The target, a flavoprotein domain-containing protein from Lactobacillaceae: MKRILLAGAMDATSQTFVRQLSENNQLQLTVYTPSAVTLPQTVTALTEETLDEGGLTAAMMDQDIVVALIPTIKLANTVTTLITAAQATGTSQVIVSRTDDIVELPGQIRDARRRLMTAHLNFDLVDGLAGVSTLLAVNPAPTAVFDPETSFPIEQMMS

The starting binder, a nanobody: DVQLVESGGGSVQAGGSLRLSCAASGKISNVRLMGWFRQAPGKEREGVAAGHRAFGVTYYADSVKGRFTVSLDNAENTVYLQMNSLKPEDTALYYCAARKFFENGALSPELYDYWGQGTQVTVSS

Predicted starting complex, target first:
Amino acid sequence: MKRILLAGAMDATSQTFVRQLSENNQLQLTVYTPSAVTLPQTVTALTEETLDEGGLTAAMMDQDIVVALIPTIKLANTVTTLITAAQATGTSQVIVSRTDDIVELPGQIRDARRRLMTAHLNFDLVDGLAGVSTLLAVNPAPTAVFDPETSFPIEQMMS
Amino acid sequence: DVQLVESGGGSVQAGGSLRLSCAASGKISNVRLMGWFRQAPGKEREGVAAGHRAFGVTYYADSVKGRFTVSLDNAENTVYLQMNSLKPEDTALYYCAARKFFENGALSPELYDYWGQGTQVTVSS
Repeated sequence: MKRILLAGAMDATSQTFVRQLSENNQLQLTVYTPSAVTLPQTVTALTEETLDEGGLTAAMMDQDIVVALIPTIKLANTVTTLITAAQATGTSQVIVSRTDDIVELPGQIRDARRRLMTAHLNFDLVDGLAGVSTLLAVNPAPTAVFDPETSFPIEQMMS
Repeated sequence: DVQLVESGGGSVQAGGSLRLSCAASGKISNVRLMGWFRQAPGKEREGVAAGHRAFGVTYYADSVKGRFTVSLDNAENTVYLQMNSLKPEDTALYYCAARKFFENGALSPELYDYWGQGTQVTVSS
């Protein structure tokens, strides 16, 4: 059972993503969000009007993977908060997902990269939910056989 | 603080197979990717294949897709490269490499922090 926290504001697309992940019975999902959400009863929803470092740190306790959904305008500062929380909780894996494709804020992206690179923690930076899905999807199969020649798994991702 | 030791290189005829191994030691708990790079005489070092240690995602150069397979054994801190259907143009010094941050450029050698000393692969016609 892999425990995953998804933290951040949630819209219809991200709620659909959580619902799809929840169909995998090898995952235990928690959502920490200021948004009103409608999610399956198997998903633990921690809803707070304001997300802060203390609440994030508490939500990150005992999680195997943390997925942080961060708009570009808040990227560098939120990454700093995530680094502090990850150090305090010993969180093993963090995926930082930019929730938009804004390119007019290069300082936010540059500063976030620098902070992640110097923190020496287990962080990845991805774009959107597609980036999150790519990192998570390789480990969902219940079959013991993973054929490396079909790195695009025919059984799981038939096109 | 990360040490990488390659093994498994050698000489084979075209169409043959080899399996490379790379054992990692030291401060490896936050290594995000491990991968294989190669350099033929007179050419630039190029990415061959890489794998994400936590999530198992793999990356391949177009020239090796379908012939080469990267795999990771996190219990043994080892990355492997299975090379099948080898061609003379695969002749190169093969390096194991590791990096502690990932965003992009899984096969970009300039983004890797730690390198092994290399193992020679020679494919004769």

Residues are numbered sequentially along each chain, not by an antibody scheme. The target site centres on a strand running from Phe123 to Asp127. On one side lie helical Arg113, Leu116 and Met117 and the loop from His120 to Asn122. On the other lie Ile65, Gln93, Ile95 and helical Thr134 and Leu135.

The binder approaches with all three of its variable loops. In CDR1, Asn30 rests on the target's His120 and Arg32 forms a salt bridge with Asp124. In CDR2, His52 hydrogen-bonds to Asp124, while Phe55 and Val57 meet the surface around Leu135. In CDR3, Phe101 lies against Leu116, Met117 and Leu125, Phe102 makes a backbone hydrogen bond with Leu125, and Glu103 pairs with Arg113.

All structures and outcomes here are computed, and none is measured in an assay. Each round makes substitutions in the incumbent, the best binder so far, and is judged against it.

Round 1 puts tryptophan in place of Ala54 and tyrosine in place of Gly56, and is predicted to be severely damaging. These small CDR2 residues only graze the target's Gln93 and Val138, respectively, and the variant has no reliable binding pose. Two large rings may crowd the loop, though their effects cannot be separated.

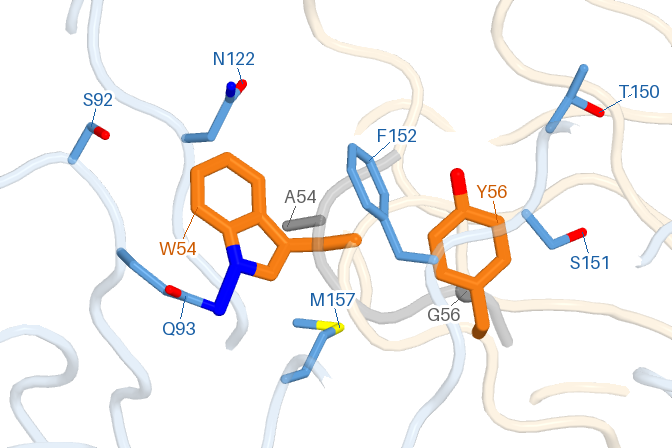
Trp54 and Tyr56 near the target's Gln93, Asn122 and Phe152, with old side chains gray, new ones orange and target residues blue. These views use one predicted model apiece and draw its polar contacts as dashes; the text follows the consensus of the predictions, so the two can differ.

Round 2 tries arginine in place of Ala54 and leucine in place of Phe55. The prediction is again heavy damage, with no trustworthy pose. The Phe55 ring covers the target's hydrophobic Ile65, Ile95 and Leu135. Leucine may fill that space less well, or arginine may be too long for its position.

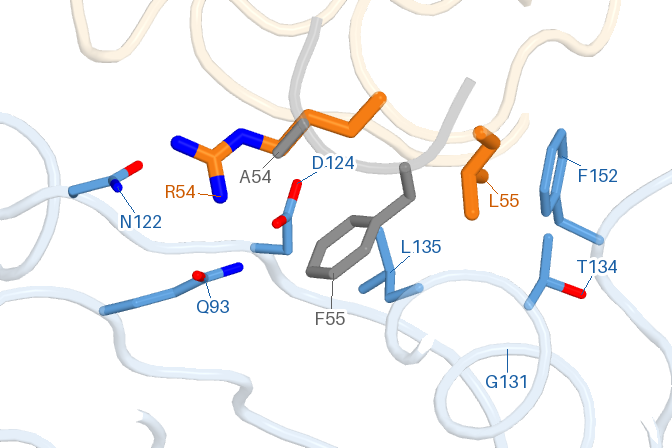
Arg54 and Leu55 with the target's Gln93, Asp124 and Leu135.

In round 3, asparagine in place of Lys100 is predicted to be damaging. Neither side chain keeps steady contact with the target. The pose shifts and the binder's Asn104 gains a hydrogen bond to Asp127, so the contacts do not explain the setback.

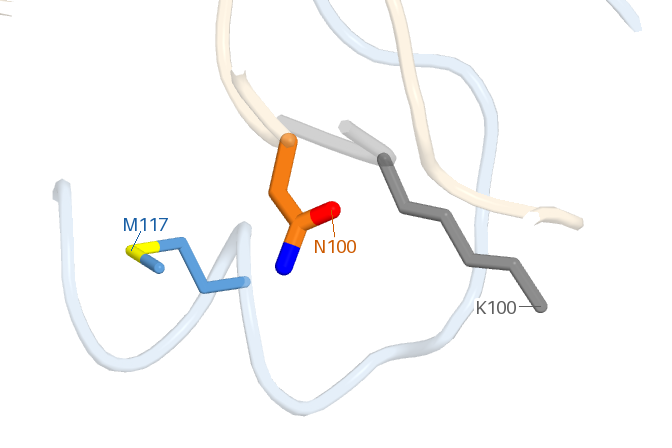
Asn100 in place of lysine, near the target's Met117.

Round 4, with glycine in place of Ala54, is predicted to be advantageous. Glycine, like alanine, only brushes the target's Gln93. The binder resettles, however, so that Phe55 lies against Gln93 while Arg32 loses its hydrogen bond to it. Removing the methyl group may give the loop room or backbone freedom to seat Phe55. The Gly54 variant becomes the incumbent.

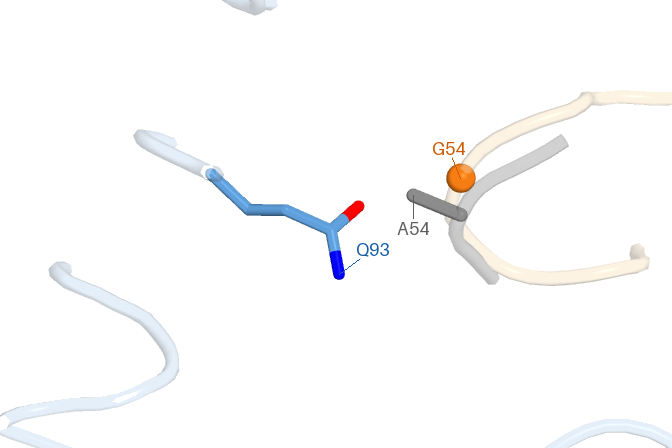
Gly54 in place of alanine, beside the target's Gln93.

Round 5 puts serine in place of Arg32, a substitution predicted to be highly damaging. Arginine lies along the target's Asn122, hydrogen-bonds to it and forms the salt bridge with Asp124. Short, neutral serine offers neither that reach nor that charge, which probably explains why no dependable pose emerges.

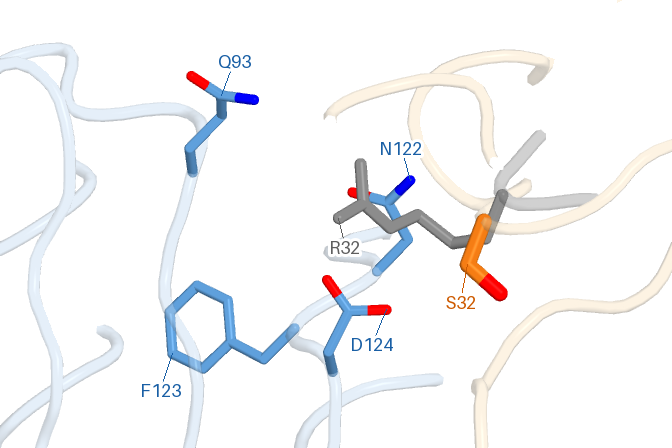
Ser32 in place of arginine, with the target's Gln93, Asn122 and Asp124.

Round 6 combines leucine in place of Phe55 with serine in place of Thr58. Substantial damage is predicted, and the binder cannot be placed with confidence. In the incumbent, Phe55 spans the target's Ile65, Gln93, Ile95, Leu135 and Leu136, and Thr58 leans on Phe152. Both substitutions trim nonpolar surface, so either could be responsible.

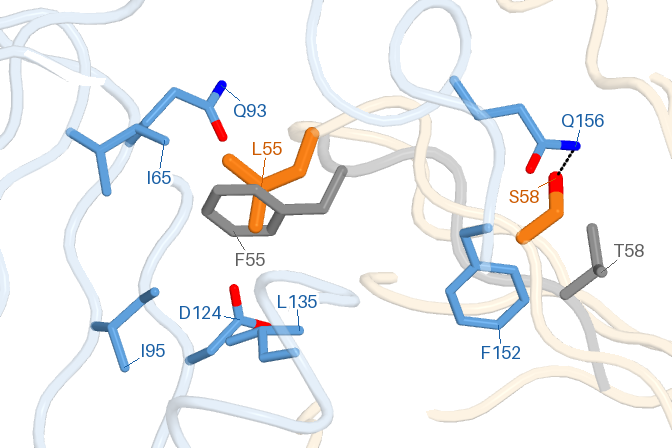
Leu55 and Ser58 with the target's Ile65, Ile95, Leu135 and Phe152.

For round 7, arginine in place of Gly54 and isoleucine in place of Val57 are together predicted to be very damaging. Gly54 sits at the edge of the target's Gln93, and Val57 nestles against Thr134 and Leu135. The variant finds no convincing pose, perhaps because one or both positions lack room for a larger side chain.

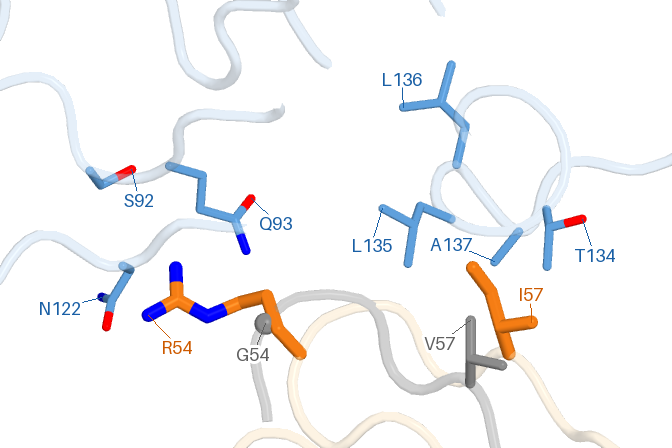
Arg54 and Ile57 with the target's Gln93, Thr134 and Leu135.

Round 8 brings aspartate in place of Gly54 and isoleucine in place of Ala106. This too is predicted to be severely damaging, leaving the pose unresolved. Ala106, in CDR3, has no stable target contact to lose. Suspicion falls on position 54 beside Gln93, where every enlargement has accompanied a loss, although never as a lone substitution.

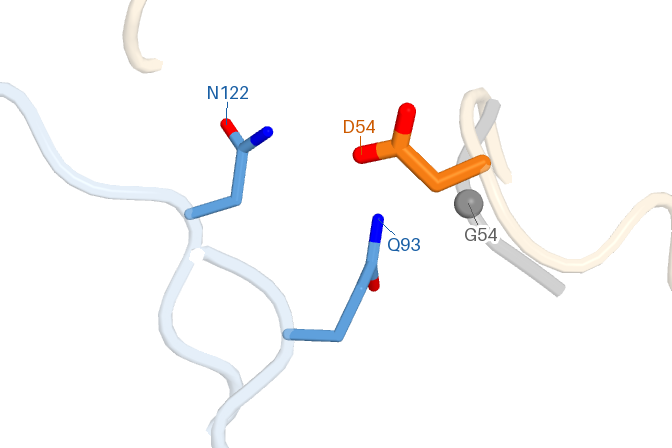
Asp54 in place of glycine, near the target's Gln93 and Asn122.

Round 9 introduces aspartate in place of Gly56, proline in place of Arg99 and leucine in place of Phe101. The combination is predicted to be strongly advantageous. Asp56 just reaches the target's Ala137, position 99 stays clear of the target, and Leu101 keeps the phenylalanine's contacts with Arg113, Leu116, Met117 and Leu125.

As the pose shifts, the binder's Lys100 settles against Met117 and Phe55 leaves Leu136. Arg32 lies closer along Asp124 and trades its hydrogen bond with Asn122 for one with Gln93. Proline may stiffen CDR3 and leucine may fit more snugly, but no single substitution can take the credit. All three pass into the new incumbent.

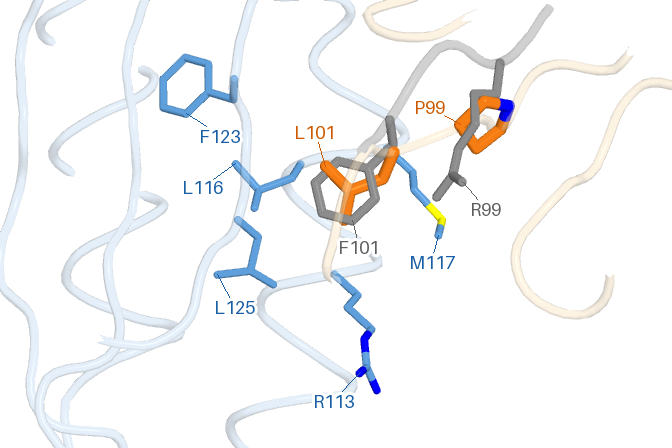
Pro99 and Leu101 with the target's Arg113, Leu116, Met117 and Leu125.

Round 10 tests isoleucine in place of Phe55 and serine in place of Phe102, with a large damaging effect predicted. Both original rings touch the target's Leu135, and Phe102 also lies against Asp124. Serine could in principle keep the backbone bond to Leu125, so lost side-chain packing is the likelier reason that no reliable pose remains.

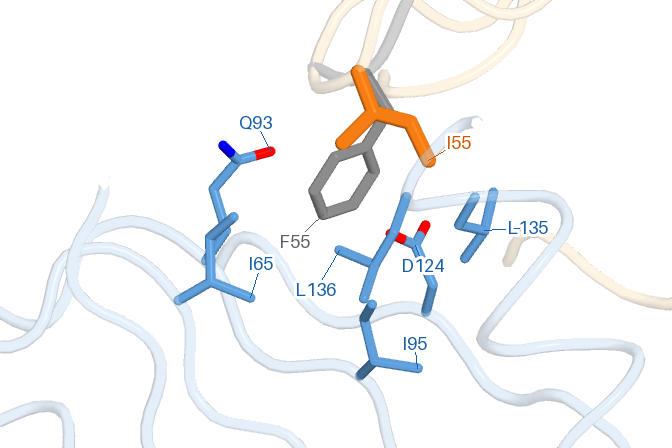
Ile55, laid onto the incumbent's pose, with the target's Ile65, Ile95 and Leu135.

In round 11, leucine in place of His52 is predicted to be highly damaging. Histidine fits against the target's Asp124 and Leu135 while hydrogen-bonding to the aspartate. Leucine has no polar group to offer that carboxylate, a plausible reason why the variant lacks a credible pose.

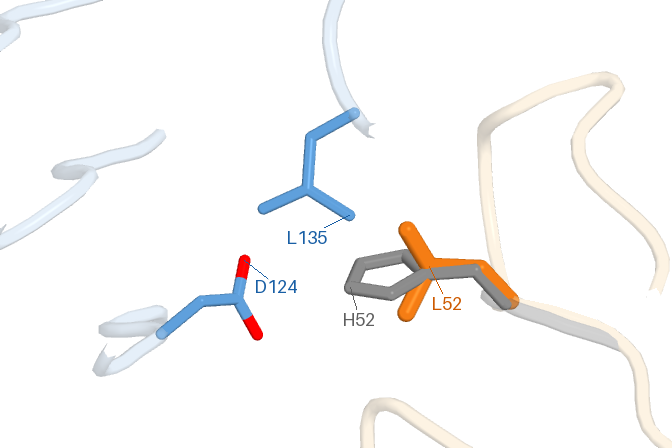
Leu52, laid onto the incumbent's pose, with the target's Asp124 and Leu135.

Round 12 puts leucine in place of Val57, and the predicted damage is large. Valine touches the target's Thr134 and Leu135, whereas leucine keeps only Leu135. The binder shifts: Arg32 regains its hydrogen bond to Asn122, but His52 and Phe102 no longer press against Asp124, and Lys100 leaves Met117. Even a slightly longer side chain seems able to disturb distant contacts.

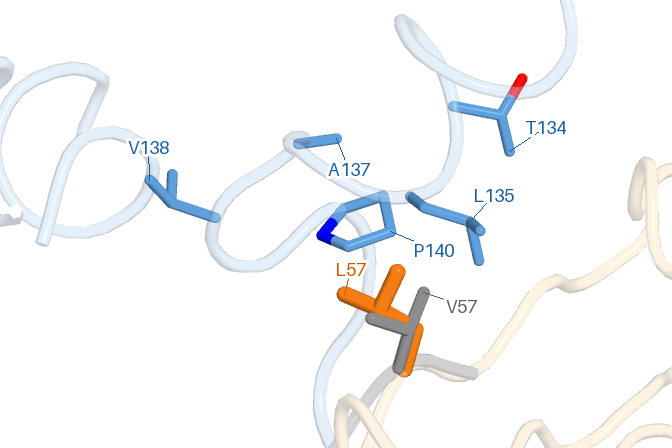
Leu57 with the target's Thr134 and Leu135, and the old binder laid onto the new pose.

Round 13 has methionine in place of Asn30, aspartate in place of Arg32 and asparagine in place of Phe55. The set is predicted to be severely damaging and yields no dependable pose. Asn30 hydrogen-bonds to the target's Asn122 and the backbone of His120, which methionine is poorly equipped to do. Asp32 would face the like charge of Asp124, and Asn55 would bring a polar group to a hydrophobic patch. Any of these could contribute.

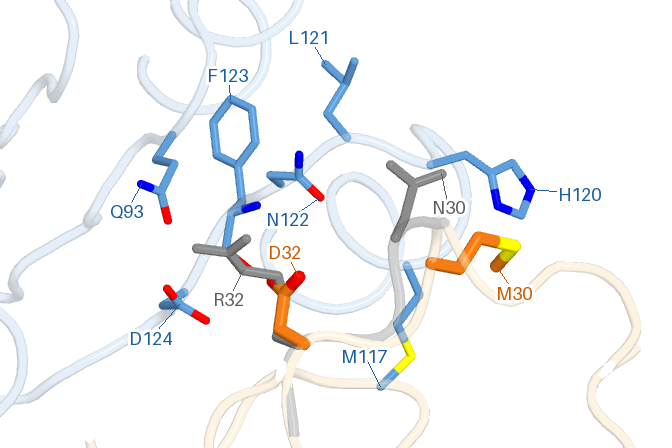
Met30 and Asp32, laid onto the incumbent's pose, with the target's His120, Asn122 and Asp124.

Round 14 pairs glutamate in place of Asn104 with proline in place of Gly105, and the prediction is advantageous. In the incumbent, Asn104 hydrogen-bonds to the target's Asp127. Glu104 bonds to that residue's backbone and lies against Val126, despite bringing two negative charges close together. Position 105 has no lasting target contact before or after. The added packing or a stiffer loop may outweigh the repulsion, and both substitutions join the incumbent.

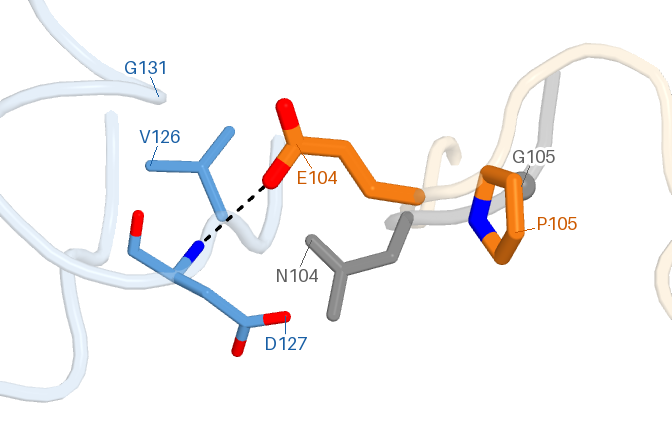
Glu104 and Pro105 with the target's Val126 and Asp127, and the old binder laid onto the new pose.

In round 15, arginine in place of Val57 is predicted to be damaging. Arginine stays against the target's Thr134 and adds a hydrogen bond to its backbone, but gives up Leu135. As with leucine, the longer side chain holds only part of what valine touches, suggesting that compact shape matters here.

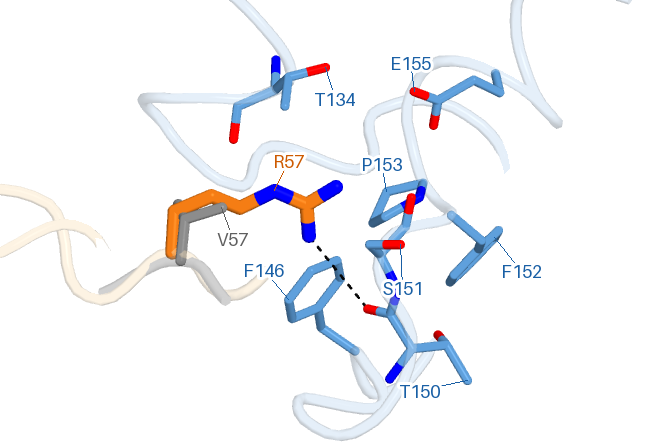
Arg57 in place of valine, with the target's Thr134, Phe146 and Phe152.

The best design overall is the incumbent from round 14, carrying Gly54, Asp56, Pro99, Leu101, Glu104 and Pro105. It is predicted to bind far better than the start, with a confidently modelled interface.

Its sequence: DVQLVESGGGSVQAGGSLRLSCAASGKISNVRLMGWFRQAPGKEREGVAAGHRGFDVTYYADSVKGRFTVSLDNAENTVYLQMNSLKPEDTALYYCAAPKLFEEPALSPELYDYWGQGTQVTVSS

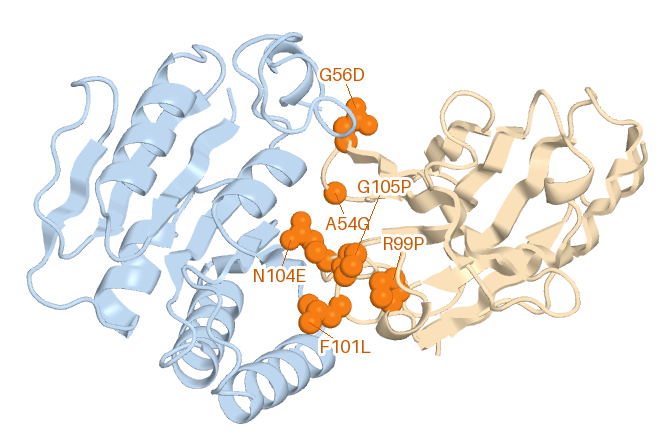
The final complex, with the target pale blue, the binder pale orange and side chains that differ from the start as orange spheres.

The predictions favor a binder that meets the target's Asp124 with a long, positive side chain at position 32 and a hydrogen-bonding histidine at 52, while Asn30 engages the neighbouring loop. The patch formed by the target's Ile65, Ile95 and Leu135 appears to want an aromatic ring at binder position 55, though replacements there are only tested in combination. Glycine is favored at 54, and compact valine at 57 to reach both Thr134 and Leu135.

In CDR3, the favored arrangement has leucine at 101 against the target's Leu116, Met117 and Leu125, flanked by Lys100 and by Phe102 with its backbone bond to the strand. Glu103 pairs with Arg113, and Glu104 reaches Val126 and the Asp127 backbone. Prolines at 99 and 105 accompany predicted gains without being individually established. The predictions argue against bulk at 54, longer side chains at 57, giving up the ring at 55, and removing the binder's polar partners for Asp124.